The target was a GCN5-related N-acetyltransferase from Eggerthellaceae.

Target sequence: MTCDPSTPTIREATQQDAAAIARLAEDAGMGTLTPRGTSYVALDGDRIVGFIRIVEAEGDRYVSPIVVDPQARRLGVGRALMQDARTRYGALLFVARGPAVPFYTALGCEQVERERISPDLGEDCDTCPDFAACRPVPMIYR

Starting minibinder sequence: MYKFILEEKEAVSEEEAKKKAKIMKRVAEEAIKELGVPPDYRIEVGTWVTPEGWKSYLYLRVKDKELGKKLRRRVEEKLREIGFEFELVKN

This is the structural model for those sequences.
């Protein structure tokens, strides 16, 4: 057995993961996810502790969304999901919630201008009922 | 701007959903041509996994809101004509 138990396993989501993904998204305040993109799950043993969804728009790849189980935040799940997706897809664009910007900055992501974000993705954030709390920051993980 | 998502009604295998996604793409492209939709639209087809299995989906974004609504209705009509069961997920 070569798996490091302190590092989550990441794989593409399967049908069996769909209910857990939906629950994580709902609990994170994201409502019902639209049917788009490709999702990857992070596993701690058999437990799904987070997911990331990659959506393509106008030739770019977007993180939309990334969700980590609050009970698993200290396990580096967010970093693992972002790094795995970066390896698979190259540069990733996304819109960070303001409080999360320090996490992404530490990961090496940079802020970009709002015009860099496809209307497919940016409009959803601009119409978020919690926009003031969201404090959206367009970013790229090169 | 007008955005909508149609997804096939019943979940199927991943391979069947891929075939269904190609059908949705063809239908959408026909409707776009019929209505003369300007090249400011965006179309995406694909598959996604649900608890019940895989479903194909069609995403369309059209800059002109009224033309987008006409496009949605025309795509829906064409899908019904070929017996493709679908649901509107987002508009």
């Amino acid at each position: 057995m070569t798996c490091d138990p302190s590092t989550p396993t990441i794989r593409e989501a399967t049908q069996q993961d769909a209910a857990a993904i939906a629950r994580l998204a709902e609990d994170a305040g994201m409502g019902t996810l639209t049917p788009r993109g490709t999702s990857y799950v992070a596993l701690d043993g058999d437990r799904i502790v987070g997911f990331i969804r990659i959506v393509e728009a106008e030739g770019d790849r977007y993180v939309s969304p990334i969700v980590v189980d609050p009970q698993a935040r200290r396990l580096g799940v967010g970093r693992a999901l972002m790094q795995d997706a970066r390896t698979r897809y190259g540069a990733l664009l996304f819109v960070a919630r303001g409080p999360a910007v320090p996490f992404y900055t530490a990961l090496g992501c940079e802020q970009v201008e709002r015009e860099r974000i496809s209307p497919d993705l940016g409009e959803d954030c601009d119409t978020c009922p919690d926009f003031a709390a969201c404090r959206p920051v367009p970013m790229i993980y090169r | 701007m007008y955005k909508f998502i149609l997804e096939e009604k019943e979940a199927v295998s991943e391979e069947e959903a891929k075939k269904k996604a190609k059908i949705m793409k063809r239908v959408a492209e026909e409707a776009i041509k019929e209505l003369g939709v300007p090249p400011d639209y965006r179309i995406e087809v694909g598959t996604w996994v649900t608890p019940e299995g895989w479903k194909s989906y069609l995403y369309l974004r059209v800059k002109d809101k009224e033309l987008g609504k006409k496009l949605r209705r025309r795509v829906e009509e064409k899908l019904r004509e070929i017996g493709f069961e679908f649901e509107l997920v987002k508009n």

All structures and binding outcomes described here were computed, and none was measured experimentally.

## Mutant 1: Y59F

Y59F was predicted to be beneficial. The starting design had no reliable binding pose, whereas the mutant docked with Phe59, on the binder's third strand, against the target's Asp120. Removing the hydroxyl may have made the ring easier to bury. This mutant became the template.

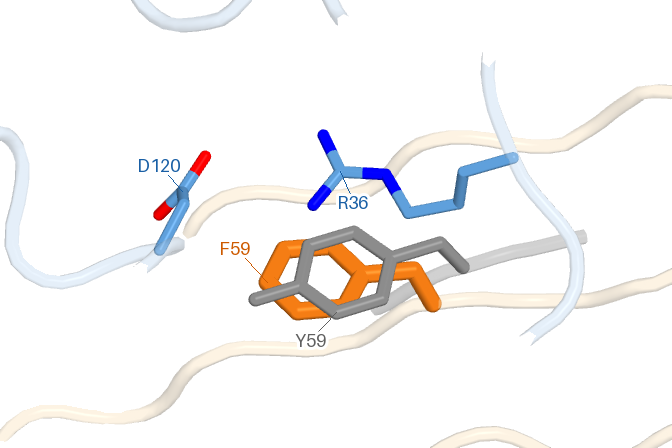
Y59F near target Arg36 and Asp120, with the old side chain gray, the new one orange and target residues blue. The close-ups each come from a single predicted structure, whose polar contacts are dashed; the description keeps to bonds found in a majority of the models.

## Mutant 2: R61K

The prediction for R61K was strongly deleterious, and the template was kept. Arg61, also on the third strand, had formed salt bridges with target Glu58 and Asp120 and rested against Pro119 and Asp120. Lysine gave no dependable pose despite its matching charge, suggesting that bridging these carboxylates required arginine's reach and broad guanidinium group.

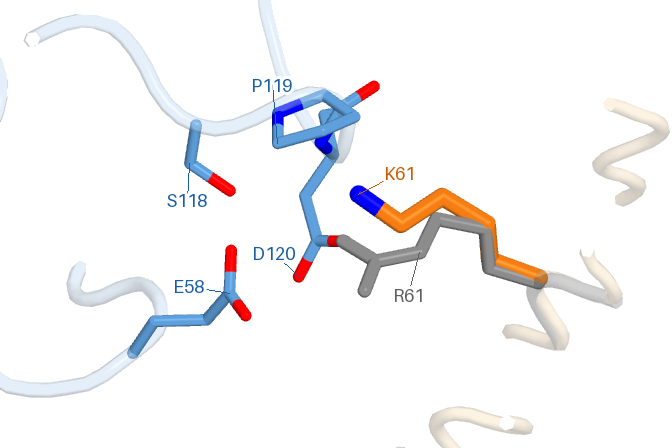
R61K laid onto the template's pose, with target Glu58, Ser118, Pro119 and Asp120.

## Mutant 3: K3I

K3I was predicted to be beneficial and was carried forward. On the binder's first strand, Lys3 had hydrogen-bonded to the backbone of target Pro119 and Asp120, which Ile3 only grazed. The contacts did not explain the gain, although isoleucine's preference for strands may have steadied the sheet.

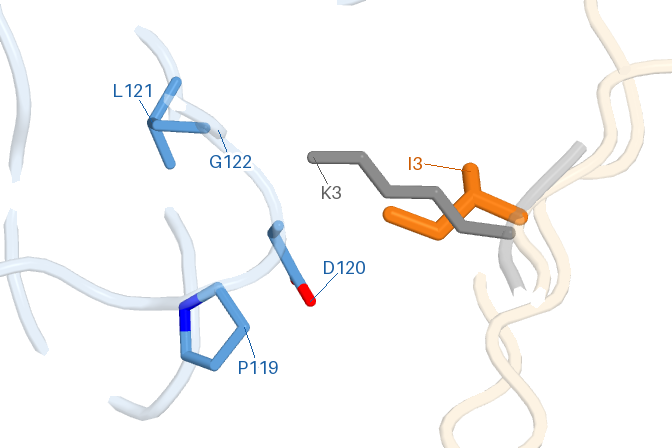
K3I beside target Pro119, Asp120, Leu121 and Gly122.

## Mutant 4: V75I

V75I was predicted to be neutral and was not retained. Neither valine nor isoleucine at this site in the binder's second helix made lasting contact with the target, consistent with a conservative change away from the interface.

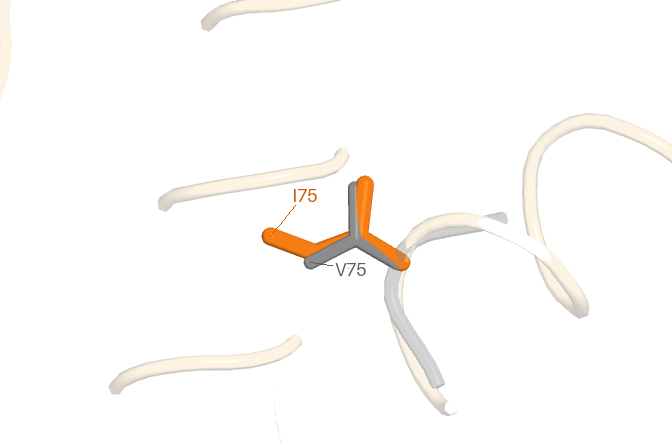
V75I, with no target residue close enough to be drawn.

## Mutant 5: P51L

A strongly deleterious effect was predicted for P51L, which was discarded. Pro51, in a binder loop, had made a backbone hydrogen bond to target Gln15 and lain against the helical residues Ala18 and Ala19. Leucine kept the bond but lost the packing. The compact proline ring probably fitted this surface better and may also have braced the loop.

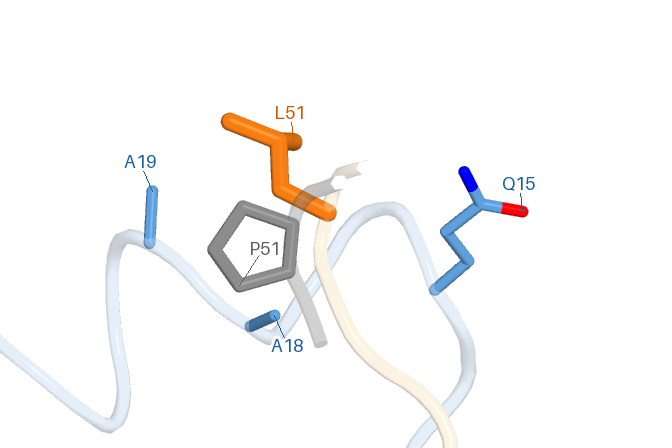
P51L with target Gln15, Ala18 and Ala19.

## Mutant 6: V49F

V49F was predicted to be beneficial and entered the template. Val49, on the binder's second strand, had touched target Thr14 and Gln15, and phenylalanine extended this contact to Ala13 and Ala18. Binder Trp48 also gained packing on target Leu33, and binder Thr50 a backbone hydrogen bond to Gln15. The larger ring apparently helped seat this whole segment.

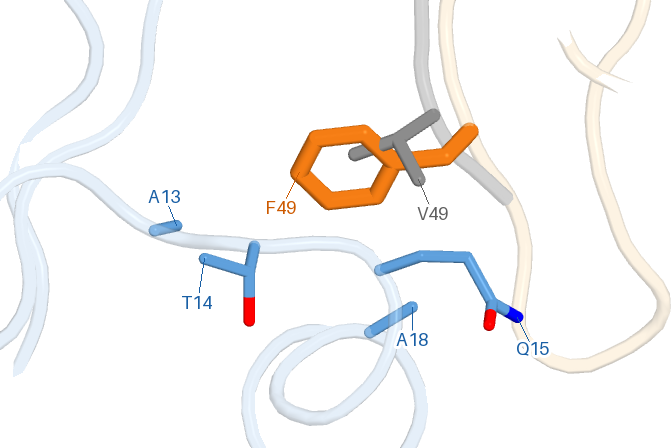
V49F with target Ala13, Thr14, Gln15 and Ala18.

## Mutant 7: R61K

Repeated on the updated template, R61K was again predicted to be strongly deleterious and was rejected. Arg61 had still paired with target Glu58 and Asp120, and lysine once more left the pose uncertain. The added packing around binder Phe49 evidently could not compensate.

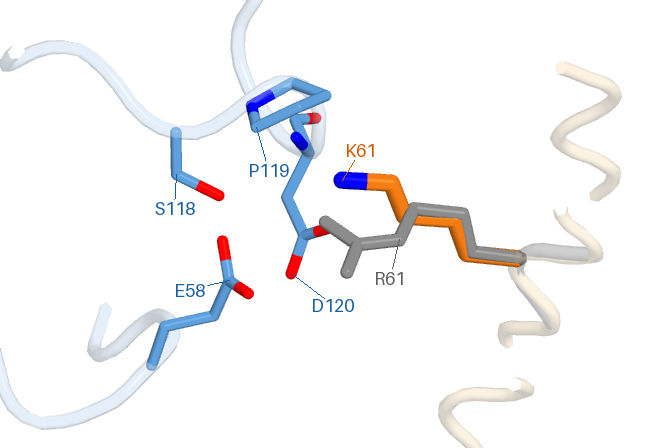
R61K superimposed on the template's pose, with target Glu58, Ser118, Pro119 and Asp120.

## Mutant 8: R42S and V45A

Together, R42S and V45A were predicted to be strongly deleterious and were dropped. On the binder's second strand, Arg42 had packed against target Glu58 and Asp120 and formed a salt bridge with the latter, despite lying near the like-charged Arg36. Binder Val45 had no persistent target contact. No reliable pose remained, plausibly because serine could not replace the salt bridge, but the mutations were not separated.

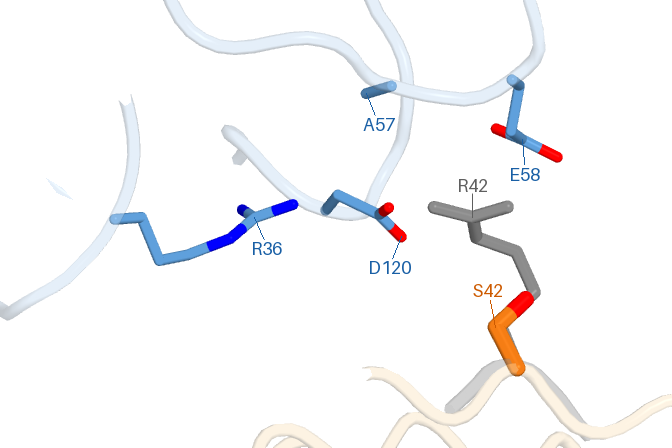
R42S laid onto the template's pose, with target Arg36, Ala57, Glu58 and Asp120.

## Mutant 9: E7S

The template was also kept over E7S, which was predicted to be strongly deleterious. Glu7, on the first strand, had just brushed target Pro35, and the shorter serine made no stable contact. Binder Phe49 gained contact with target Ile21, but the binder lost Trp48's packing on target Leu33 and Pro51's hydrogen bond to target Gln15. This suggested a shift of the whole pose.

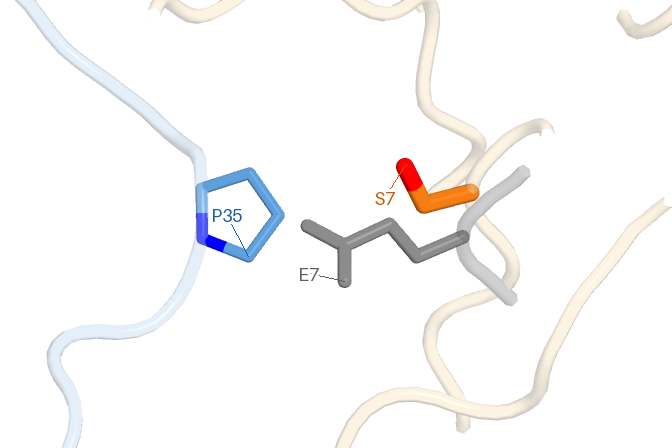
E7S beside target Pro35.

## Mutant 10: F49K

F49K was predicted to be strongly deleterious and was set aside. Phe49 had covered target Ala13, Thr14, Gln15 and Ala18, whereas the lysine mutant could not be placed with confidence. A flexible, charged side chain was probably a poor substitute for a flat ring on this uncharged patch.

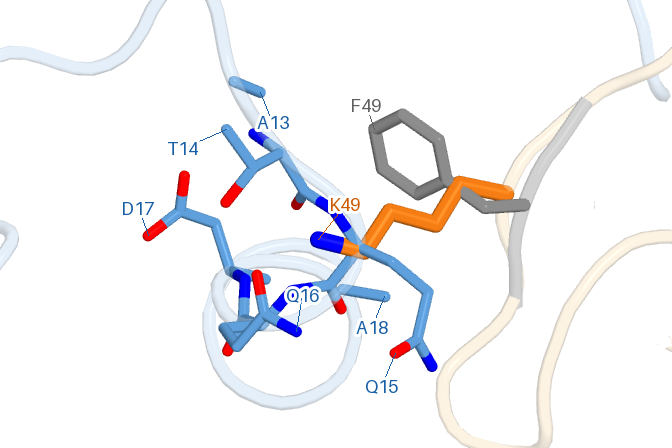
F49K laid onto the template's pose, with target residues Ala13 through Ala18.

## Mutant 11: R42K

For R42K, the prediction was strongly deleterious, so Arg42 stayed. Its salt bridge to target Asp120 and packing on Glu58 and Asp120 gave way to an unresolved pose. As at binder position 61, positive charge alone seemed insufficient without arginine's shape and hydrogen-bonding capacity.

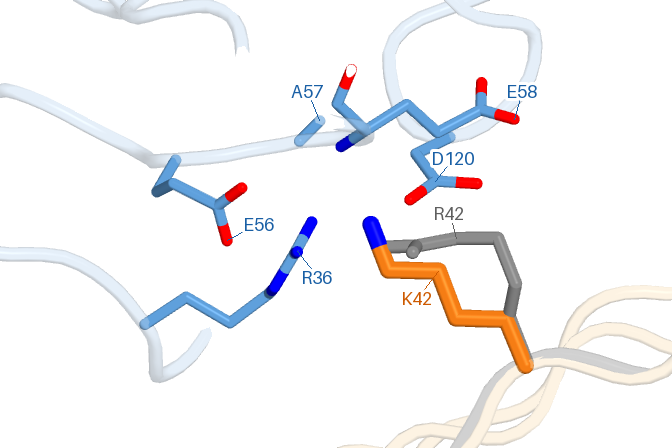
R42K superimposed on the template's pose, with target Arg36, Glu56, Ala57, Glu58 and Asp120.

## Mutant 12: K90Q

K90Q was predicted to be strongly deleterious and was not adopted. Lys90, on the binder's fourth strand, had made no sustained contact with the target, yet the mutant lacked a reliable pose. The contacts offered no explanation.

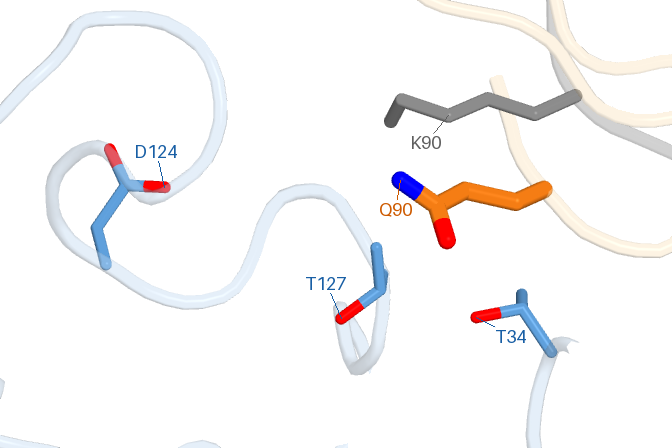
K90Q with target Thr34, Asp124 and Thr127.

## Mutant 13: P51E

P51E, predicted to be strongly deleterious, left the template unchanged. Proline had packed on target Ala18 and Ala19 and hydrogen-bonded to Gln15 through the backbone, but glutamate yielded no credible pose. Like leucine, it lacked the constraining ring, and its charge probably suited the alanine surface poorly.

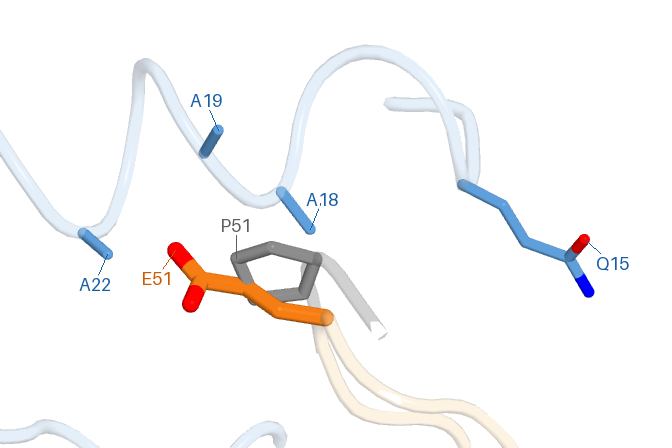
P51E with target Gln15, Ala18, Ala19 and Ala22.

## Mutant 14: E7Q and I43L

The combination of E7Q and I43L was predicted to be beneficial, and both joined the template. Gln7 packed against target Pro35, which Glu7 had only skimmed. Binder position 43, on the second strand, made no steady target contact with either side chain. A neutral amide of glutamate's length may have settled more easily against proline, but neither mutation was tested alone.

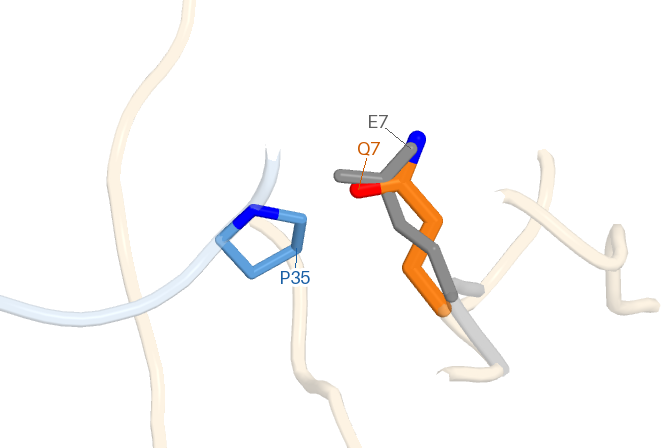
E7Q beside target Pro35.

## Mutant 15: F49Y

F49Y was predicted to be strongly deleterious and was rejected. Tyrosine preserved contact with target Thr14, Gln15 and Ala18 but not Ala13. Binder Gln7 also came off target Pro35, while binder Ile5 gained packing on target Thr34. The added hydroxyl may have been hard to accommodate without displacing the binder.

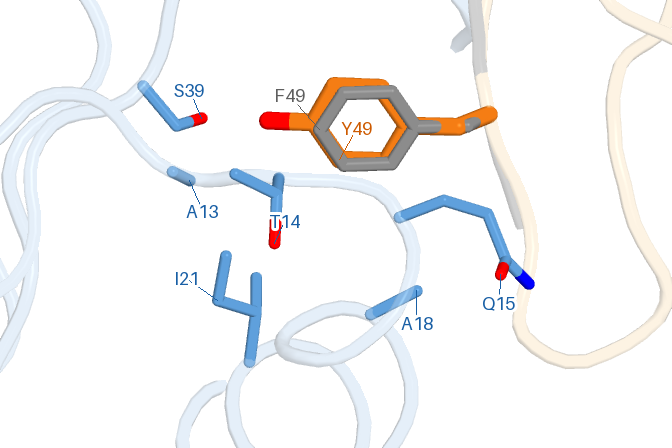
F49Y with target Ala13, Thr14, Gln15, Ala18, Ile21 and Ser39.

## Mutant 16: F49T and F59Q

A strongly deleterious outcome was predicted for F49T with F59Q, and neither was kept. Phe49 had lain on target Ala13, Thr14, Gln15 and Ala18, and Phe59 on target Arg36 and Asp120. With both rings replaced by smaller polar groups, no dependable pose emerged. Lost packing was a likely cause, though each mutation's share was unknown.

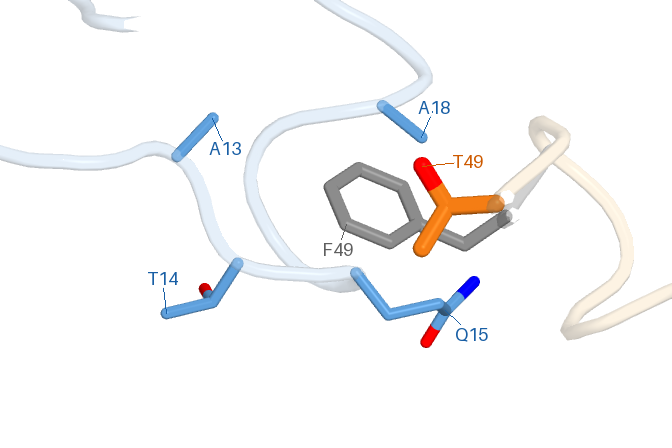
F49T laid onto the template's pose, with target Ala13, Thr14, Gln15 and Ala18.

## Mutant 17: P51E and R61Y

P51E paired with R61Y was predicted to be strongly deleterious and was discarded. The mutant had no settled pose to replace Pro51's contacts with target Gln15, Ala18 and Ala19, or Arg61's with target Glu58, Pro119 and Asp120. Tyrosine could not form salt bridges, but P51E alone had already been predicted to be strongly deleterious, leaving the effect of R61Y undetermined.

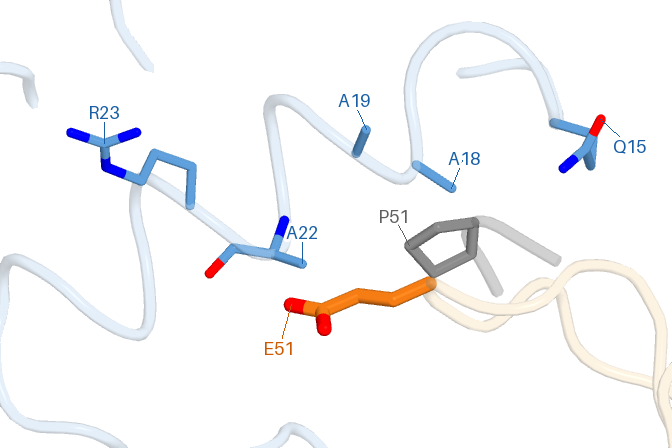
P51E superimposed on the template's pose, with target Gln15, Ala18, Ala19, Ala22 and Arg23.

## Mutant 18: R42K and E44R

The double mutant R42K and E44R was predicted to be strongly deleterious and was not retained. On the binder's second strand, Arg42 had formed a salt bridge with target Asp120, and Glu44 another with target Arg36. The mutant's placement was uncertain. Reversing the charge at position 44 would be expected to repel Arg36, although R42K alone had sufficed to unsettle an earlier template.

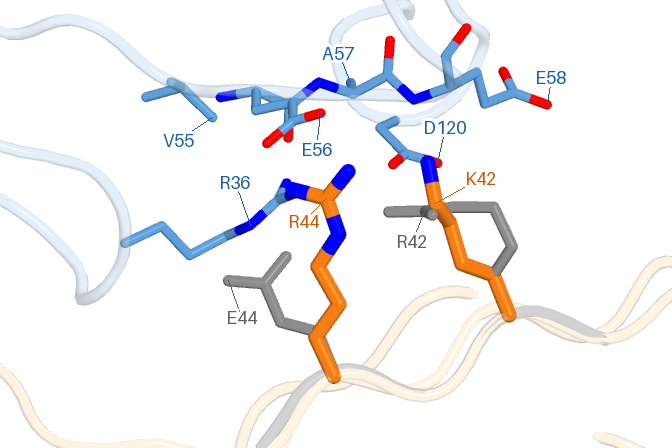
R42K and E44R laid onto the template's pose, with target Arg36, Val55, Glu56, Ala57, Glu58 and Asp120.

## Mutant 19: F49L

F49L was predicted to be strongly deleterious, and the template stood. Leucine still touched target Ala13, Thr14 and Gln15 but no longer reached Ala18, and binder Thr50 and Pro51 lost their backbone hydrogen bonds to Gln15. Hydrophobicity alone therefore seemed inadequate without phenylalanine's size and flat shape.

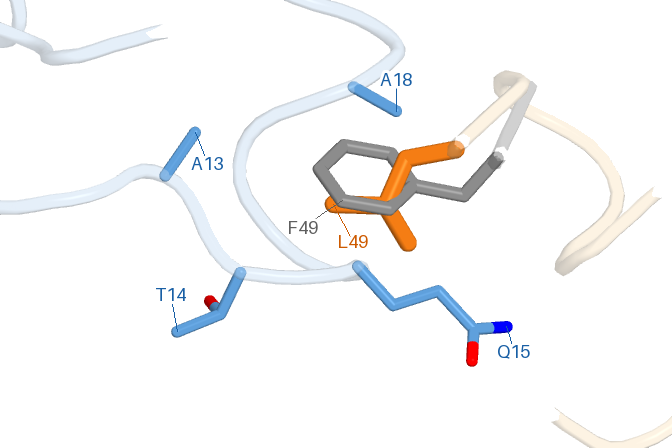
F49L with target Ala13, Thr14, Gln15 and Ala18.

## Final design

The best design was mutant 14, carrying K3I, E7Q, I43L, V49F and Y59F. Together these mutations were predicted to be strongly beneficial relative to the start, and the modelled interface was confident.

Final sequence: MYIFILQEKEAVSEEEAKKKAKIMKRVAEEAIKELGVPPDYRLEVGTWFTPEGWKSYLFLRVKDKELGKKLRRRVEEKLREIGFEFELVKN

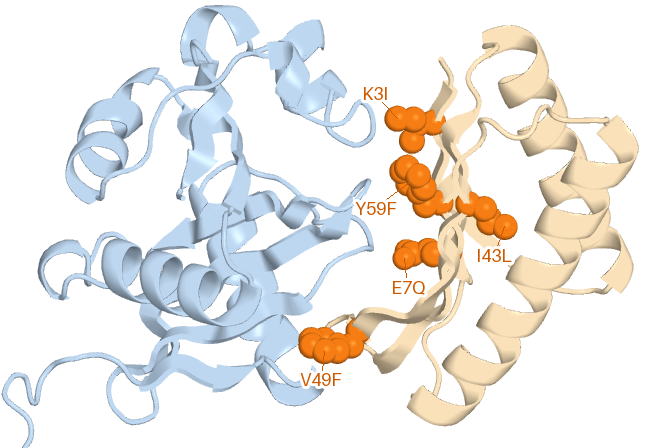
The final complex, with the target pale blue, the binder pale orange and side chains differing from the start as orange spheres.

## What the predictions favored

Against the target's Ala13 to Ala19 segment, the predictions favored an unsubstituted aromatic ring at binder position 49 and proline at 51, with the backbone of binder Thr50 and Pro51 hydrogen-bonded to target Gln15. Smaller, hydroxylated or charged alternatives to Phe49 fared worse, as did leucine or glutamate in place of Pro51.

Around target Glu58 and Asp120, they favored arginine at binder positions 42 and 61. Binder Glu44 complemented target Arg36, and phenylalanine was preferred to tyrosine at position 59, against target Arg36 and Asp120.

Target Pro35 was covered by binder Ile5, Gln7, Trp48, Tyr57 and Val89, with Trp48 extending over target Leu33 and Thr34. Of these binder positions, only 7 was varied: glutamine, introduced alongside Leu43, was favored, and serine was not. Near target Pro119, which binder Met1 contacted, isoleucine was preferred to lysine at position 3.

The predictions argued against exchanging either interface arginine for lysine, shortening residue 7 or altering the Phe49 ring. They also cautioned against assuming that a residue without target contacts, such as binder Lys90, could be changed freely.